The target was a bacterial DUF4143 domain-containing protein.

Target sequence: MGGAFFEGWVVGETVKAFASLGRKADIYYWRSHDGLEVDLLIQIGTKIHPVEIKLTATPTPHHLKPLNSFRKLAGKDAAEKGLLVCRVKEMKPLPENNLALPWHEFPKWLRGELEKA

Starting nanobody (VHH), numbered sequentially along the chain: EVQLLESGGGLVQAGDSLRLSCAASGRTSSIEIVGWFRQAPGKEREFVAAIYWSDGSTYYADSVKGRFTISRDNAKNTVYLQMNSLKPEDTAIYYCAATDDYFRYPIPLASIFKYWGQGTQVTVSS

All structures and outcomes described here are computed predictions, with no binding measurements behind them.

## Variant 1: positions 100 and 104

The first variant changed Asp100 to Ser and Arg104 to Tyr, both in the binder's CDR3 loop. Asp100 had rested against target His33, while Arg104 had lain against target Tyr29 and shared a backbone hydrogen bond with it. The pair was predicted to destabilize the complex severely, so the starting design remained the incumbent, the best design so far. No reliable binding arrangement emerged, leaving no new contacts to explain the loss.

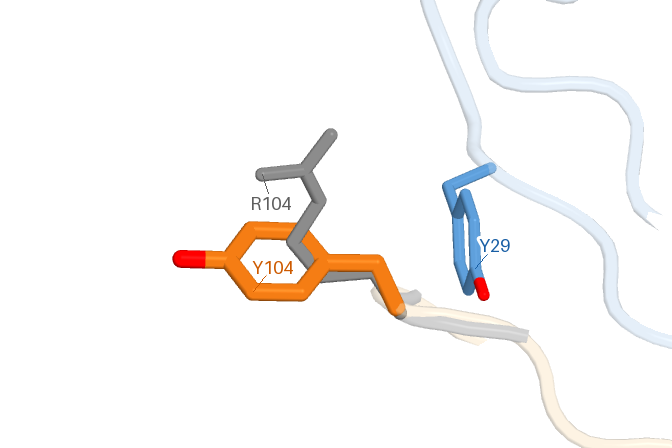
Binder Arg104 to Tyr beside target Tyr29, with the old side chain in gray, the new one in orange and the target in blue. Here and below, any dashes link polar atoms that lie close in one sampled model; only those that persist from model to model count as bonds in the text.

## Variant 2: positions 27 and 101

Arg27 to Gln, in CDR1, was combined with Asp101 to Leu, in CDR3. Arg27 had only grazed target His33. Asp101 had contacted target Trp30 and Ser32, hydrogen-bonding to Trp30 and the His33 backbone. A large destabilization was predicted, and the nanobody could not be placed with confidence. Leucine's side chain cannot accept hydrogen bonds, which offered a plausible cause, although its effect was not isolated.

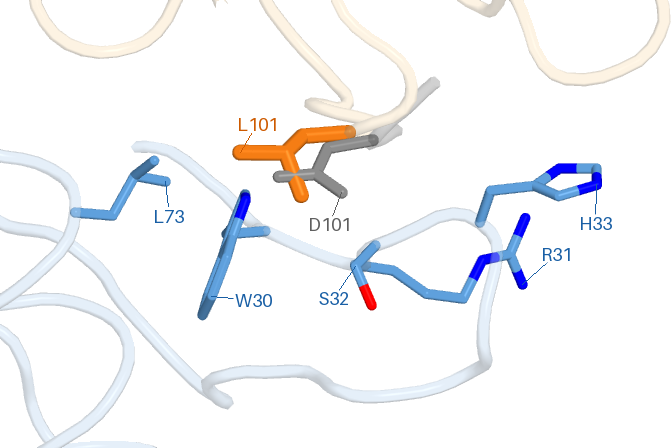
Binder Asp101 to Leu near target Trp30, Ser32 and His33.

## Variant 3: positions 100 and 108

Next came Asp100 to His and Pro108 to Val. The aspartate had leaned on target His33, and the proline had lightly brushed target Tyr28. These substitutions were predicted to destabilize the complex greatly. Replacing a proline can loosen a loop, but without a dependable model of the bound state the cause stayed unresolved.

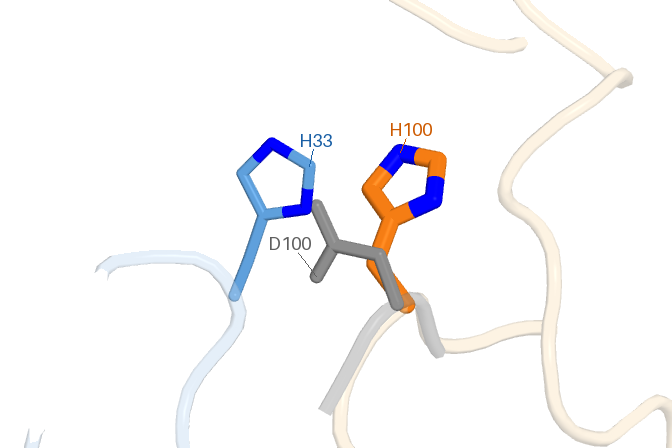
Binder Asp100 to His beside target His33.

## Variant 4: positions 101 and 105

Asp101 to Leu was now paired with Tyr105 to Trp. Asp101 had supplied hydrogen bonds to target Trp30 and the His33 backbone, and Tyr105 had sat against target Tyr28. The predicted complex was far less stable than the incumbent's and had no well-defined geometry. Leu101 had now fared badly with different partners, which strengthened the suspicion that this site needed a polar side chain.

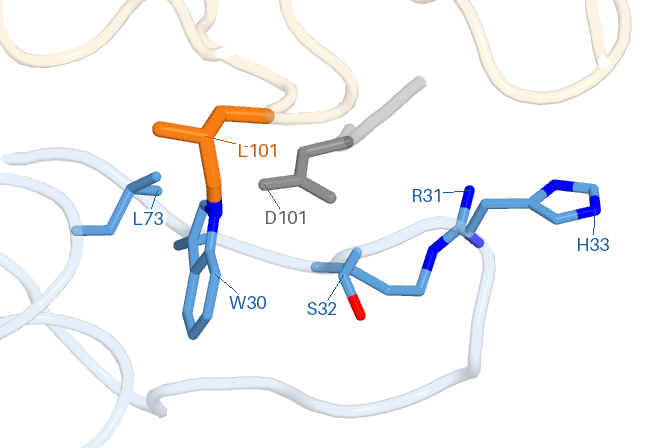
Binder Asp101 to Leu with target Trp30, Arg31, Ser32 and His33.

## Variant 5: positions 100 and 111

This variant carried Asp100 to Tyr and Ser111 to Met. Asp100 had touched target His33; Ser111 had nestled against Ala74 in a target helix and hydrogen-bonded to target Asp77. The prediction was a severe destabilization, with no trustworthy placement of the binder. Methionine is longer than serine and lacks its hydroxyl, so it may have fitted poorly, though Tyr100 could also have been responsible.

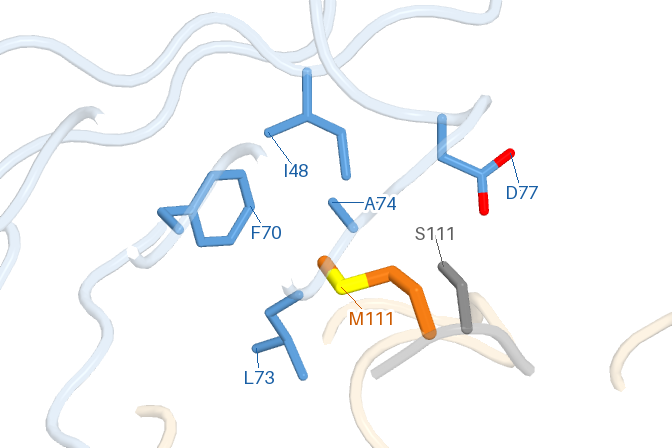
Binder Ser111 to Met near target Leu73, Ala74 and Asp77.

## Variant 6: positions 27 and 101

Arg27 to Tyr altered the binder's glancing contact with target His33, and Asp101 to Ser altered the residue bonded to target Trp30 and the His33 backbone. Together they were predicted to destabilize the complex heavily, and no convincing bound structure was found. If position 101 was the cause, polarity alone was insufficient, and aspartate's reach or charge probably mattered too.

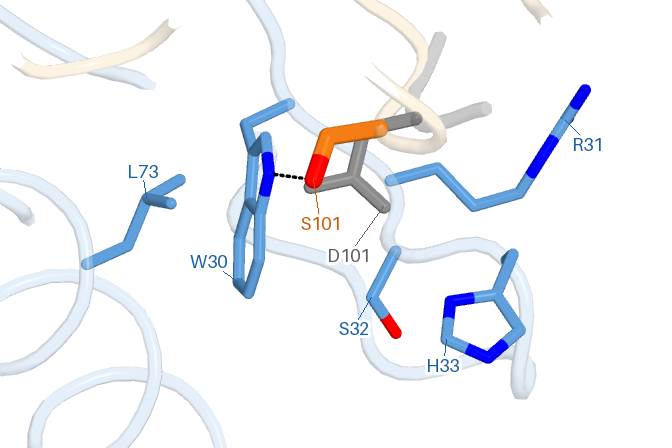
Binder Asp101 to Ser near target Trp30, Ser32 and His33.

## Variant 7: positions 100 and 104

Asp100 to Arg and Arg104 to Asn were introduced into the starting design, where the old residues had met target His33 and Tyr29, respectively. The pair was predicted to stabilize the complex, and the variant became the incumbent, carrying both substitutions forward.

Arg100 stayed against His33 and added a hydrogen bond to it. Asn104 kept the contact and backbone pairing with Tyr29, bonded to that residue's backbone through its side chain, and also reached target Tyr28. Elsewhere, binder Asp101 gained a further hydrogen bond to His33, and binder Phe103 met target Leu41. A short amide suits the exposed backbone of a strand and may have seated the loop more snugly, but either substitution could have contributed.

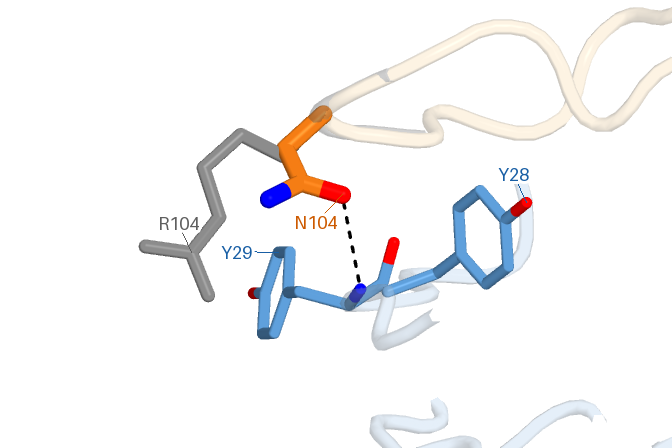
Binder Arg104 to Asn beside target Tyr28 and Tyr29.

## Variant 8: positions 106 and 114

Pro106 to Leu and Lys114 to Gln changed CDR3 residues that had made no lasting contact with the target. This variant was predicted to stabilize the complex further and took over as the incumbent, with both substitutions retained. Leu106 only skimmed target Tyr28, as Gln114 did target His33. Such faint contacts did not explain the gain, which may have come from altered loop shape or the removal of a positive charge.

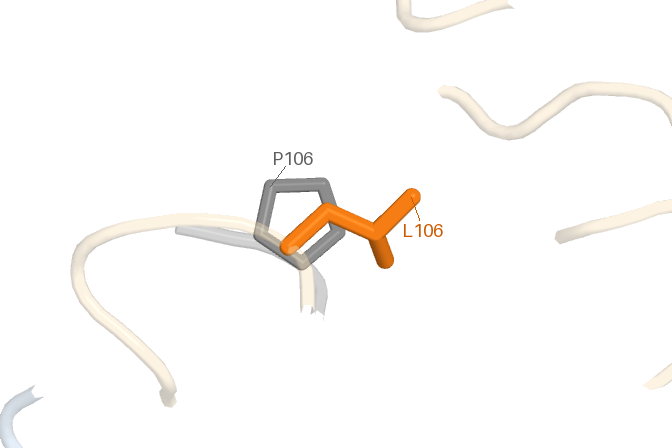
Binder Pro106 to Leu, with no target residue near enough to be shown.

## Variant 9: positions 102 and 109

Tyr102 to Arg was made alongside Leu109 to Phe. Tyr102 had lain against target Tyr29 and Arg31, pairing its backbone with that of Arg31, and Leu109 had rested on target Asp77. The complex was predicted to be greatly destabilized, and the incumbent stood.

Arg102 preserved the backbone bond but lost the packing and brought a positive charge close to Arg31. Phe109 spread across target Gln43, Ile48 and Asp77. Repulsion and the missing ring at 102 probably outweighed any benefit from that broader contact.

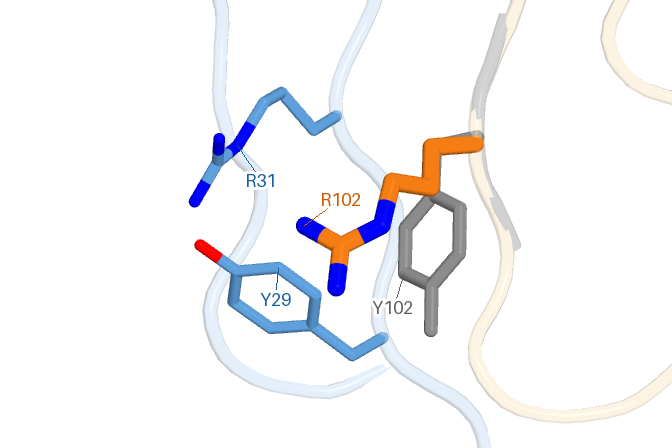
Binder Tyr102 to Arg beside target Tyr29 and Arg31.

## Variant 10: positions 103 and 107

The substitutions here were Phe103 to Val and Ile107 to Met. Phe103 had pressed against target Trp30 and Leu41, and Ile107 against target Tyr28 and Ile48. Predicted stability fell sharply.

Val103 touched Tyr28 in place of its former partners, while Met107 kept the old contacts and extended to target Leu41 and Phe70. Valine was probably too short to reach Trp30, and the methionine's wider coverage apparently did not compensate.

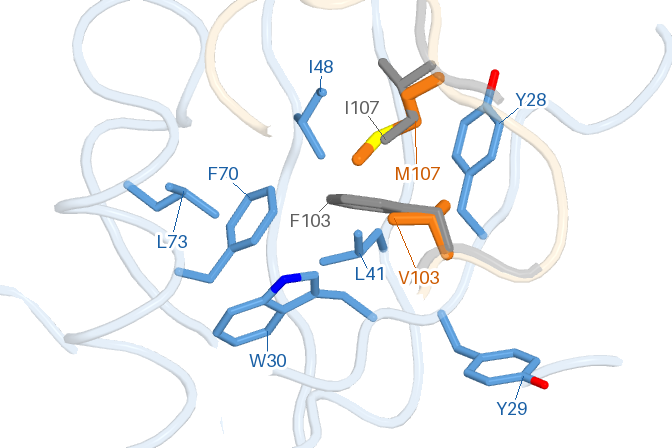
Binder Phe103 to Val and Ile107 to Met among target Tyr28, Trp30, Leu41, Ile48 and Phe70.

## Variant 11: positions 105 and 110

Tyr105 to Asp replaced a ring that had contacted target Tyr28, and Ala110 to Pro changed a residue with no persistent target partner. The predicted stability of the complex was essentially unchanged, and neither substitution was kept. Asp105 still met Tyr28, and Pro110 formed no regular contact. The aromatic ring at 105 therefore seemed dispensable.

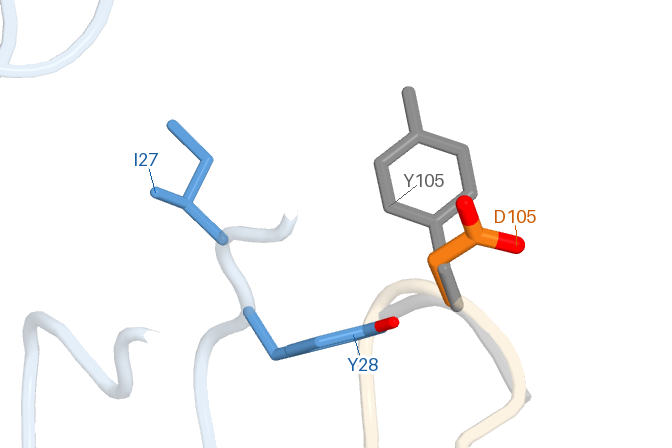
Binder Tyr105 to Asp near target Ile27 and Tyr28.

## Variant 12: positions 103 and 107

Phe103 to Ile accompanied Ile107 to Trp. In the incumbent, Phe103 had covered target Trp30 and Leu41, with Ile107 on target Tyr28 and Ile48. The combination was predicted to destabilize the complex strongly.

Ile103 contacted only Tyr28, whereas Trp107 retained both earlier partners. Binder Ser111 lost its hydrogen bond to target Asp77, although binder Ile112 now touched target Leu73 and binder Gln114 bonded to target His33. As with valine, a branched aliphatic residue at 103 gave up Trp30, suggesting that the ring mattered. The bulky tryptophan may also have displaced the loop.

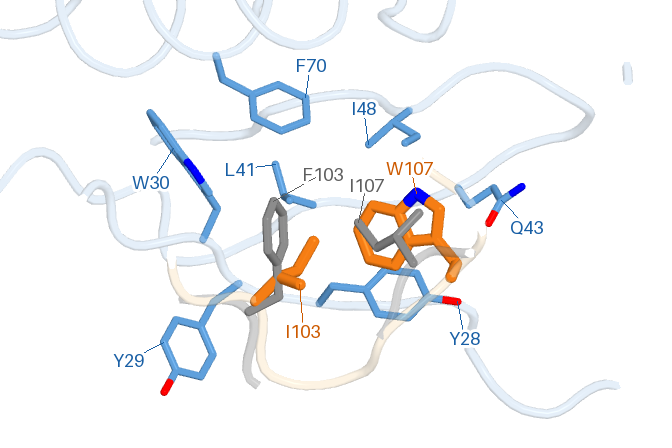
Binder Phe103 to Ile and Ile107 to Trp among target Tyr28, Trp30, Leu41 and Ile48.

## Variant 13: positions 104 and 111

Asn104 to Arg, a return to the starting residue, was joined by Ser111 to Gly. Asn104 had contacted target Tyr28 and Tyr29 and bonded to the Tyr29 backbone; Ser111 had touched target Ala74 and bonded to Asp77. A large loss of stability was predicted.

Arg104 maintained the backbone pairing but lacked the side-chain bond and the Tyr28 contact, and binder Phe103 parted from target Leu41. Gly111 merely brushed target Leu73, Ala74 and Asp77. The reversal of contacts gained in variant 7 supported a role for Asn104, though losing the serine may have been just as costly.

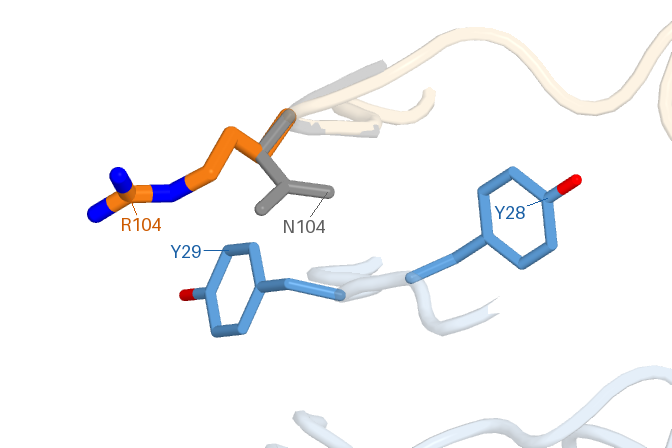
Binder Asn104 to Arg beside target Tyr28 and Tyr29.

## Variant 14: positions 100 and 105

This variant combined Arg100 to Leu with Tyr105 to Ile. Arg100 had touched and hydrogen-bonded to target His33, and Tyr105 had adjoined target Tyr28. The pair was predicted neither to stabilize nor to destabilize the complex appreciably, so the incumbent was retained. Both new residues packed against the same partners, but the hydrogen bond disappeared. Neither that bond nor a positive charge at 100 appeared essential.

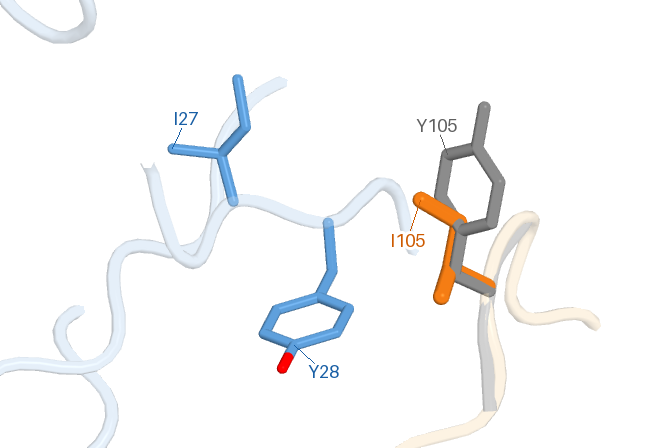
Binder Tyr105 to Ile near target Ile27 and Tyr28.

## Variant 15: positions 102 and 111

Tyr102 to Phe and Ser111 to Gly each removed a hydroxyl group. Tyr102 had engaged target Tyr29 and Arg31, and Ser111 target Ala74 and Asp77. The changes were predicted to destabilize the complex by a wide margin.

Phe102 reproduced the tyrosine's packing and backbone bond. Gly111 bonded to Asp77 through its backbone but no longer rested on Ala74. Glycine, with no side chain and greater flexibility, was thus the likelier cause, although a role for the tyrosine hydroxyl was not excluded.

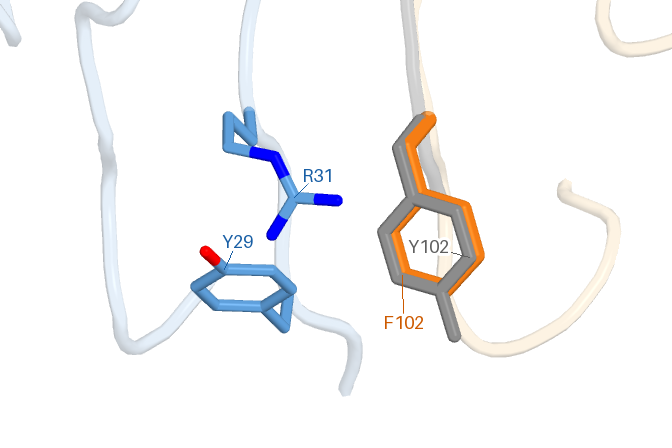
Binder Tyr102 to Phe beside target Tyr29 and Arg31.

## Variant 16: positions 100 and 111

Arg100 to Lys was paired with Ser111 to His. Arg100 had been hydrogen-bonded to target His33, and Ser111 to target Asp77 while lying against Ala74. The predicted result was a much less stable complex.

Lys100 touched His33 without bonding to it. His111 kept a bond to Asp77, added one to the Ala74 backbone and contacted target Ala74 and Lys76, while binder Glu44 formed a salt bridge with Lys76. These richer contacts did not account for the outcome. Since variant 14 had tolerated losing the bond at 100, strain from the larger residue at 111 was one possibility.

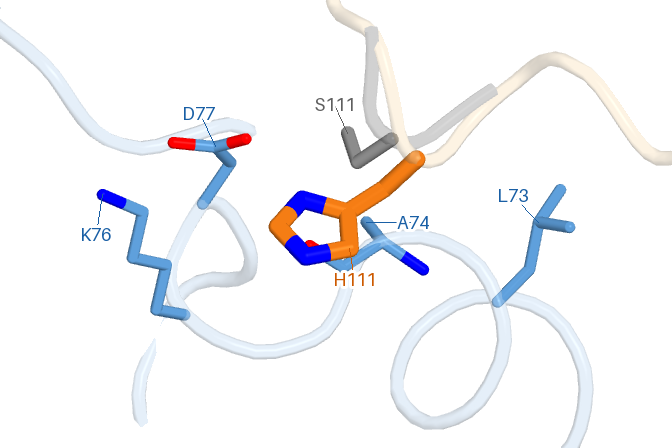
Binder Ser111 to His near target Ala74, Lys76 and Asp77.

## The final design and the target's preferences

Variant 8 was the best design overall, carrying Asp100 to Arg, Arg104 to Asn, Pro106 to Leu and Lys114 to Gln. Together these were predicted to stabilize the complex greatly relative to the start, although confidence in the modelled interface was only moderate.

Final sequence: EVQLLESGGGLVQAGDSLRLSCAASGRTSSIEIVGWFRQAPGKEREFVAAIYWSDGSTYYADSVKGRFTISRDNAKNTVYLQMNSLKPEDTAIYYCAATRDYFNYLIPLASIFQYWGQGTQVTVSS

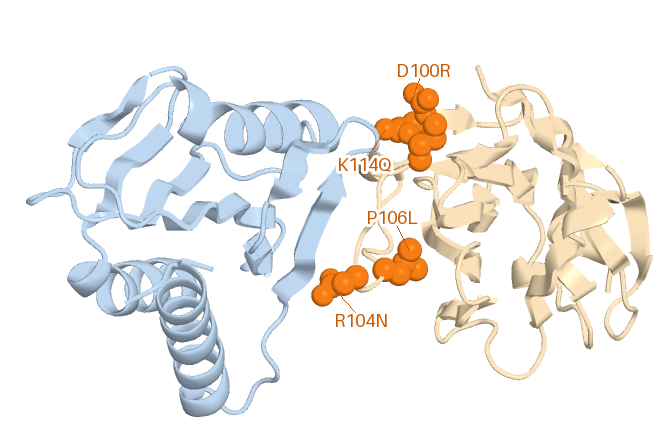
The whole final complex, with the target in pale blue, the binder in pale orange and the side chains that differ from the start as orange spheres.

The predictions favored a CDR3 that ran along the target strand, with binder residues 102 and 104 pairing their backbones with target Arg31 and Tyr29. Because substitutions came in pairs, the preferences of single positions remained inferences. The favored binder had aspartate at 101 to bond with target Trp30 and His33, an aromatic ring at 102 against Tyr29 and Arg31, phenylalanine at 103 against Trp30 and Leu41, and a short amide at 104 to reach the Tyr29 backbone. Farther along, it kept isoleucine at 107 on target Tyr28 and Ile48, and a small, hydroxyl-bearing serine at 111 beside Ala74 and Asp77.

Binder position 105 tolerated quite different side chains, and 100 accepted arginine or leucine. Leu106 and Gln114 were favored as a pair despite little direct contact. The predictions argued against replacing Asp101, placing a positive charge at 102 next to target Arg31, trading the ring at 103 for a smaller branched side chain while changing Ile107, and either removing or enlarging the side chain at 111.